Designing a minibinder for ribosomal protein S18-alanine N-acetyltransferase

The target, from Methanosarcinaceae: MNIRIRRFNPDDFEEVLYIESESFAEHNPFAYMHFYEMHGDMFLVAEYLGLIVGFIVGYRLNDSEGRVFSLAVREDFQRKGVGTMLLDSLFKVFYLNLLKYATLEVRASNIKARNLYSKMGFIPCWIEKNYYPDGEDGIIMKLKLSSYRFLNFDCSTSKIETILTKDFGKTDD

The starting binder, a helical protein of 63 residues: MDEVKAKLEAALEELRAARGDREGQRRVMDRVYRIIRRATQRQLDENNDLISAIFSLYEELRR

Folding the sequences together gives this model.
């Protein structure tokens, strides 16, 4: 399966919103355009045969930490490595922005996501009580980027890195 | 009491006070993003103008 990871652009908006509505109960289209405008280098999509099949959104929390805001993969593309590719690509962006840690929050009941994050090297740090609207606790997880092993170089990995590097422009300016 | 509205109003005031303080601005925005992530659809819809004002101010402050 040939998945391409690249930066989000406004033409992807409708497909991203569809995946977001399938994956989350809460929906705020305005926030995604804000993330594009303010954090565009950390807003990535997974593309298969011209279709958007997943996305990830992150942002800089402080001088050392990046935070994953949202990660979703289209249901029919789950458990095919798309979530891993999106996370790996975002970690490369964090690393190239000189961030030392990646952090995220996940529902205690979301076993699939927790297993993915643990496999990627995330470690649970604490529990935020009543983090979600239904009263469910959130688990705060952190990963040290210097300890993370990026995906091996191959044609897909090289294309992903090249595309992301070309799209890094202007964050330092 | 609308807890989300009160939190967003407090965030807007803190963002105004953080002019020239990039670390403070990021800390406020992180809190706003986490509020949005936890809010119900109704809470988001009811506070859309306030969220938009916070985003617009942050965009202005980055200039």
């Amino acid at each position: 399966m040939n998945i391409r990871i690249r930066r989000f652009n406004p033409d992807d908006f409708e497909e991203v919103l569809y995946i977001e509505s399938e994956s989350f109960a809460e929906h705020n289209p305005f926030a995604y355009m804000h993330f594009y405008e303010m954090h565009g280098d950390m807003f990535l999509v997974a593309e298969y045969l011209g279709l958007i099949v997943g996305f990830i959104v992150g942002y800089r929390l402080n001088d050392s930490e990046g935070r994953v805001f949202s990660l979703a993969v289209r249901e029919d593309f789950q458990r095919k490595g798309v979530g891993t590719m999106l996370l790996d690509s975002l970690f490369k962006v964090f690393y190239l922005n000189l961030l030392k840690y990646a952090t995220l929050e996940v529902r205690a009941s979301n076993i699939k996501a927790r297993n993915l994050y643990s496999k990627m090297g995330f470690i649970p740090c604490w529990i935020e009580k009543n983090y979600y609207p239904d009263g469910e606790d959130g688990i705060i997880m952190k990963l040290k980027l210097s300890s993370y092993r990026f995906l091996n170089f191959d044609c897909s990995t090289s294309k992903i890195e090249t595309i992301l590097t070309k799209d890094f422009g202007k964050t330092d300016d | 009491m609308d807890e989300v509205k009160a939190k967003l109003e407090a965030a807007l005031e803190e963002l105004r006070a953080a002019r020239g303080d990039r670390e403070g601005q990021r800390r406020v925005m992180d809190r706003v993003y986490r509020i949005i992530r936890r809010a119900t659809q109704r809470q988001l819809d009811e506070n859309n103008d306030l969220i938009s004002a916070i985003f617009s101010l942050y965009e202005e402050l980055r200039r």

The site on the target has a helical part, with hydrophobic F30, A31, F35 and M38 around H34 and acidic E37, and a strand part that includes Y59, R60, L61, R67, F69 and E105. Target loops add H27, N28, H39, D63, Y131 and P133. The binder's second helix lies mainly against the strands, and its third against the helical part.

All structures and binding effects described here come from computation, and none is an experimental finding. Each step mutates the best design so far, called the reference, and is compared with it.

1. We begin with R37S/R62F. Binder R37 forms a salt bridge with target E105 and hydrogen-bonds to the backbone of F69 and E105, while binder R62 rests on target M38 and bonds to its backbone. The predicted interface after these mutations is far less stable, and the starting design remains the reference. The variant cannot be placed reliably, so its contacts are unknown. Serine probably lacks the reach needed at position 37, and a phenyl ring cannot donate a hydrogen bond, but the two effects are not separated.

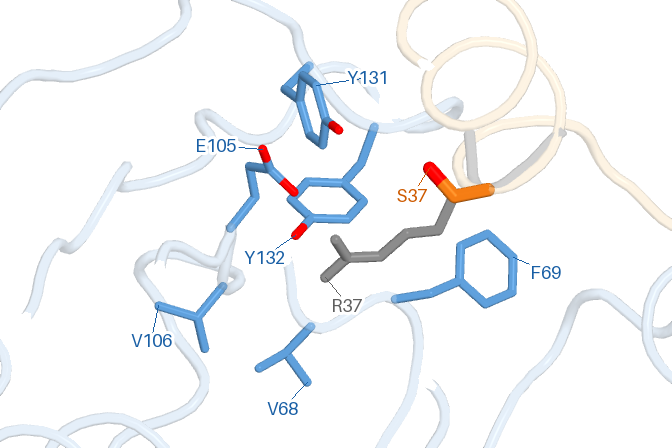
R37S laid onto the earlier design's pose near target F69, E105 and Y131, with the old side chain gray, the new one orange and target residues blue. Here and below, any dashes link polar atoms that lie close in one sampled model; some don't hold up in repeat predictions, and the text doesn't count them.

2. Next comes D30Y/Y33L. Binder D30 pairs with target R67, hydrogen-bonds to Y59 and touches L61. Binder Y33 sits among target F35, Y59 and F69 and hydrogen-bonds to H34 and H39. Introducing the pair sharply lowers predicted affinity, and it is dropped. No dependable pose emerges. A likely reason is that one mutation replaces a paired charge with bulk while the other removes a well-surrounded ring and its hydroxyl.

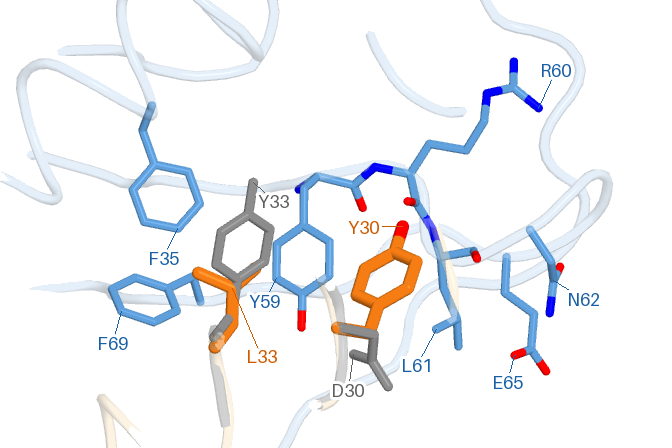
D30Y/Y33L laid onto the earlier design's pose, with target F35, Y59, L61 and F69.

3. This step evaluates R37K/N48K. Binder R37 engages target F69 and E105, whereas binder N48 only grazes target F30. The result is a tighter predicted binder and becomes the reference. K37 keeps the contact and backbone bond with target F69 but gives up E105, and binder Q41 stops packing against target H27. K48 now lies against target F30. Its long methylene chain may cover that ring better than asparagine does, although neither mutation is tested alone.

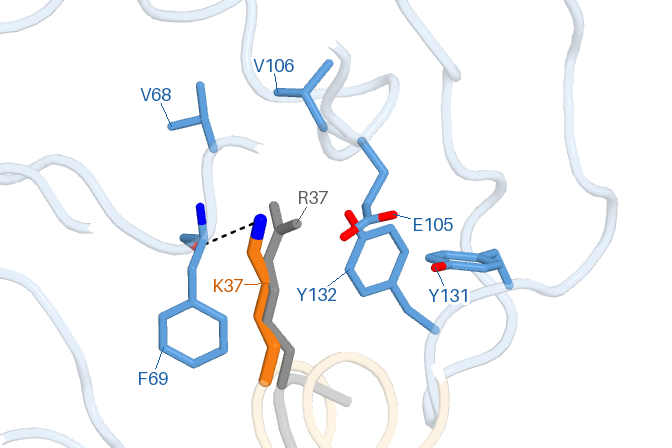
R37K beside target F69, E105 and Y131.

4. Y33F/Q41I changes the binder tyrosine that bonds to target H34 and H39, and the glutamine that bonds to the backbone of target H27. The modelled interface is much less stable, so the reference stands. The variant has no trustworthy placement. Both new side chains lack the polar groups of the old ones, which suggests that hydrogen bonding matters at one or both positions.

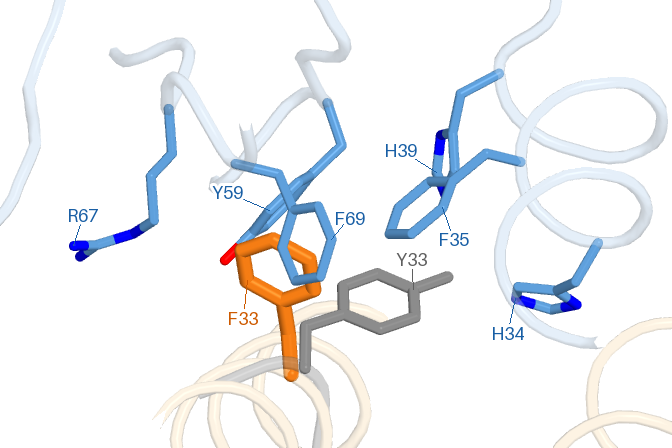
Y33F laid onto the earlier design's pose, among target H34, F35, H39, Y59 and F69.

5. K5E/E23Q alters binder residues in the first and second helices, neither in steady contact with the target. The mutations leave predicted affinity about where it was and are not carried forward. E5 makes no lasting contact, while Q23 gains a hydrogen bond to target D63. Such a bond may be worth little if water can serve both partners equally well.

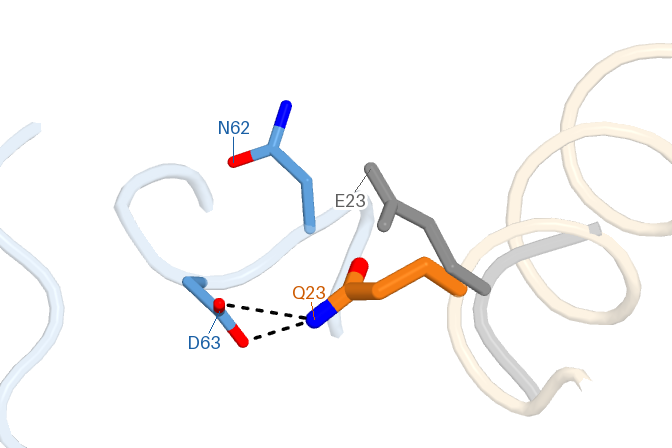
E23Q beside target N62 and D63.

6. Now consider R34V/S52V. In the reference, binder R34 lies near the like charge of target R67, but forms a salt bridge with E105 and a hydrogen bond with Y131. Binder S52 has no steady partner. The variant is predicted to bind far more loosely and is set aside. V34 only rests against target Y131, and V52 finds no partner either. Loss of the arginine's polar contacts is the likeliest cause.

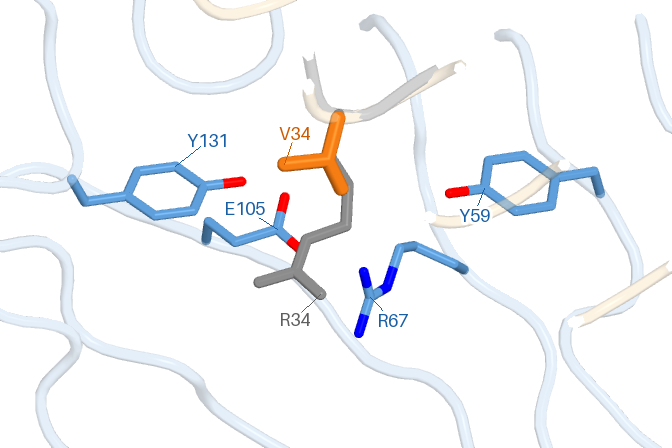
R34V with target Y59, R67, E105 and Y131.

7. D30F/Y33W/K37H changes one face of the binder's second helix, where D30 meets target Y59, L61 and R67, Y33 meets the target's aromatic cluster, and K37 meets target F69. The computed interface is far less stable, and the reference is unchanged. There is no reliable pose to inspect. Crowding by the new rings and loss of polar partners are both plausible, and we cannot single out a mutation.

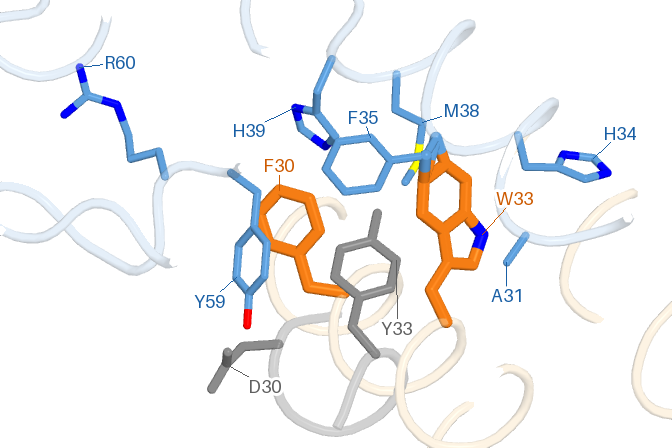
D30F/Y33W near target H34, F35, M38, H39 and Y59.

8. D30E/A39G lengthens the binder acid that pairs with target R67 and trims a loop alanine that brushes target E26. Introducing them lowers predicted affinity, so neither is kept. E30 retains the aspartate's partners but comes close to target E105, and G39 skims target E26 and P133. Binder Y33 loses its packing against target H39, although binder R34 gains a salt bridge to target E128 and binder Q41 again leans on target H27. Repulsion between the acids, or a floppier loop, could outweigh those gains.

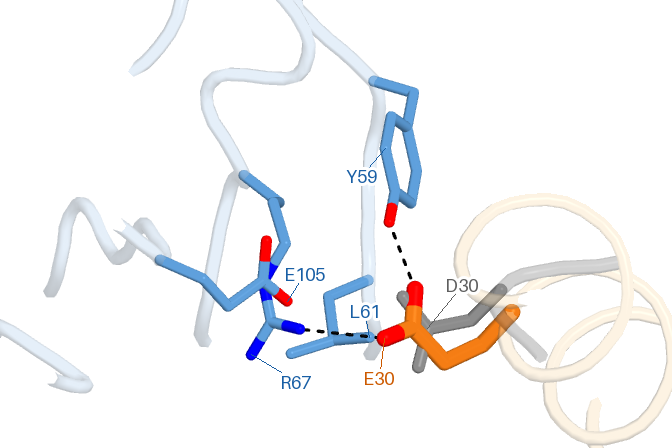
D30E with target Y59, L61, R67 and E105.

9. Here the mutations are V4A/E23R/E59R. Binder V4 and E23 have no steady target contacts. Binder E59 bonds to target H34 and touches M38, but sits near acidic E37. The result is predicted to bind more tightly and becomes the reference, with all three mutations. R23 forms a salt bridge with target D63, and R59 trades the H34 bond for a salt bridge with target E37 while staying on M38. A4 remains out of contact. Better charge matching is the probable explanation, though each arginine's share is unknown.

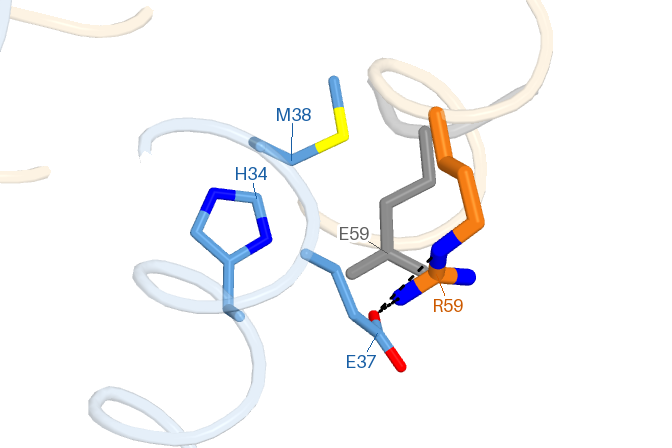
E59R beside target H34, E37 and M38.

10. In L12E/R23Q/Y58I, binder L12 has no steady target partner, R23 pairs with target D63, and Y58 lies on target M38. The predicted interface is about as stable as before, and the reference stays. E12 remains out of contact, Q23 hydrogen-bonds to target D63, and I58 scarcely reaches target H34 and M38. Binder R34 also loses its bond to target Y131, and binder R59 its packing on M38. The contacts do not explain why these losses cost so little.

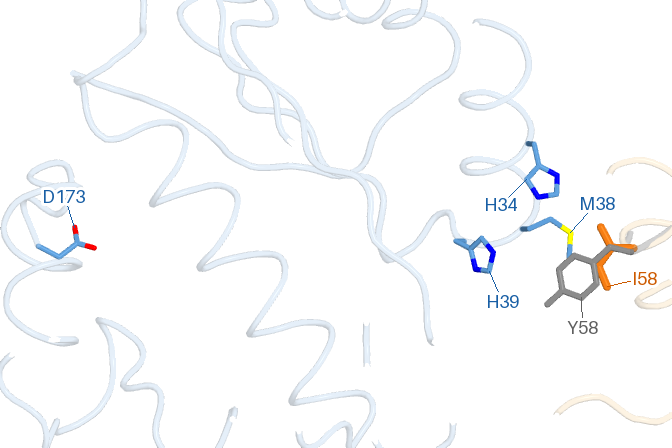
Y58I near target H34, M38 and H39.

11. A39L/L44Y/F55Y enlarges three binder residues. A39 brushes target E26, L44 rests on target N28, and F55 covers target F30, A31 and H34. The mutations reduce computed affinity and are discarded. L39 gains nothing, and Y44 adds target F30, but Y55 retains only H34. Binder Q41 also loses its bond to the backbone of target H27. The added hydroxyl at 55 may suit this nonpolar patch poorly, though the other mutations could also shift the helix.

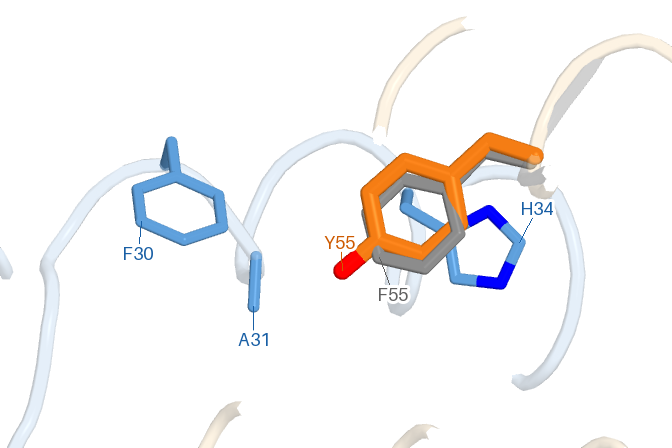
F55Y against target F30, A31 and H34.

12. We turn to R34V/F55M. Binder R34 engages target E105 and Y131, and binder F55 covers target F30, A31 and H34. The variant is expected to be a much looser binder, so the reference holds. V34 only grazes target R67 and Y131, while M55 keeps A31 and H34 but loses F30. Binder K37 picks up a salt bridge with target E105, apparently without making up the loss. This step and step 6 share R34V, which strengthens the inference that the arginine matters.

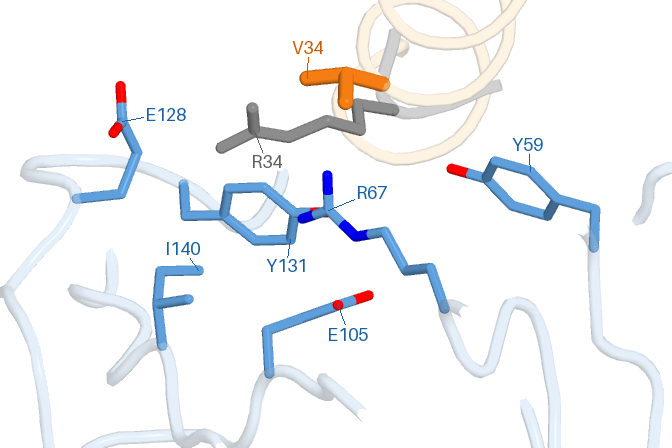
R34V with target R67, E105, E128 and Y131.

13. R23Q/R62Q neutralizes two binder arginines, one paired with target D63 and the other resting on target M38. The modelled interface is about as stable as before, and the mutations are not adopted. Q23 lies against target N62, Q62 still covers M38, and binder R34 loses its bond to target Y131. Neither charge seems essential, which hints that step 9 owes more to E59R than to E23R.

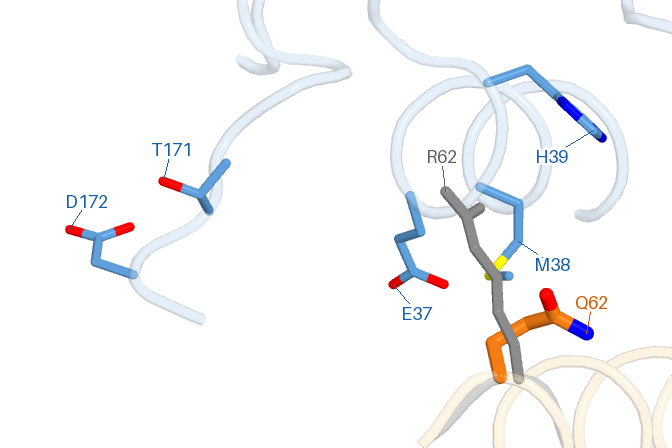
R62Q near target E37, M38 and H39.

14. Next is R26W/S52L. Binder R26 forms a salt bridge with target D173 but also presses against positively charged R60. Binder S52 has no steady contact. Introducing the pair raises predicted affinity, giving a new reference. W26 gives up D173 and spreads over target R60, N62 and D63, L52 reaches target F30, and binder R23 now packs against target D63. Plausibly the indole offers broad contact without charge repulsion, and leucine spans a gap that valine could not in step 6. Either or both may be responsible.

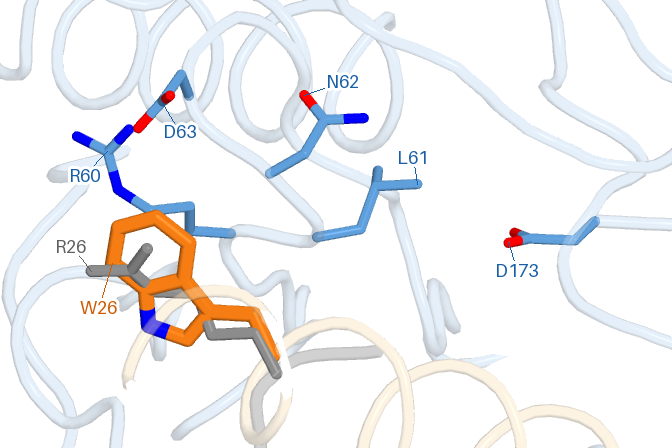
R26W with target R60, N62, D63 and D173.

15. R16K/V28A changes binder residues in the first and second helices that have no lasting contact with the target. The variant is predicted to bind about as tightly as the reference, which is retained. Neither new side chain finds a target partner, so the changes are probably too modest and too peripheral to matter.

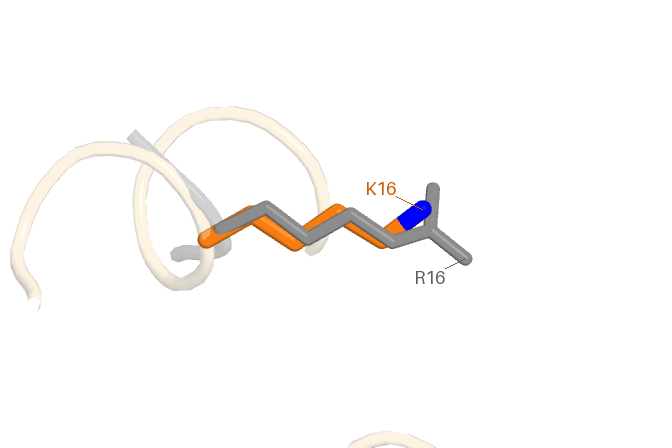
R16K, with no target residue close enough to be drawn.

16. In L12Q/R16K/Y58I, binder L12 and R16 lie outside the interface, while Y58 rests on target M38. The predicted interface is less stable, and the reference is kept. Q12 and K16 stay out of contact, I58 packs against target H34 and M38, and binder M29 newly touches target H39. These contacts do not account for the decline. Y58I and R16K each appeared in a neutral step, so the cause may be L12Q, the combination or the changed background.

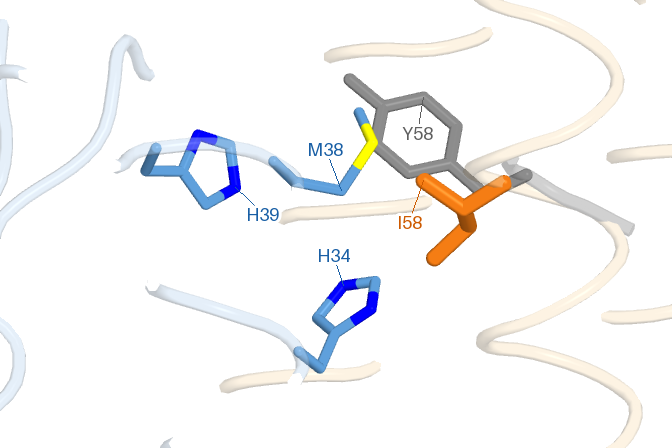
Y58I beside target H34, M38 and H39.

The best design overall comes from step 14. It carries V4A/E23R/R26W/R37K/N48K/S52L/E59R, has a confidently modelled interface, and is predicted to bind far better than the start.

Its sequence: MDEAKAKLEAALEELRAARGDRRGQWRVMDRVYRIIKRATQRQLDENKDLILAIFSLYRELRR

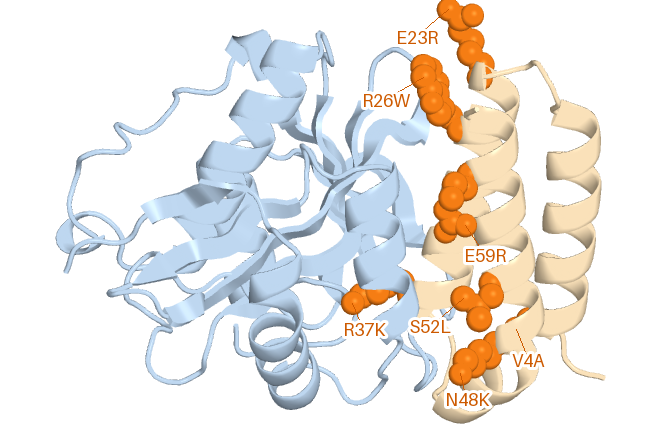
The whole final complex, with the target pale blue, the binder pale orange and side chains that differ from the start as orange spheres.

What does this target want from a binder? On the binder's second helix, the predictions favor a short acid at 30 for target Y59 and R67, tyrosine at 33 for the aromatic cluster and its histidines, arginine at 34 for target E105, and a long basic side chain at 37 against target F69. Every large predicted loss involves one of these positions, though always alongside another mutation.

Around that core, the predictions favor covering target F30 with binder K48, L52 and F55, placing tryptophan at 26 against target R60, and facing target E37 with arginine at 59. Binder positions 23 and 62 appear to accept glutamine, and the evidence on isoleucine at 58 is mixed. The predictions argue against a ring or a longer acid at 30, replacing the tyrosine at 33, valine at 34, serine or histidine at 37, and tyrosine or methionine at 55.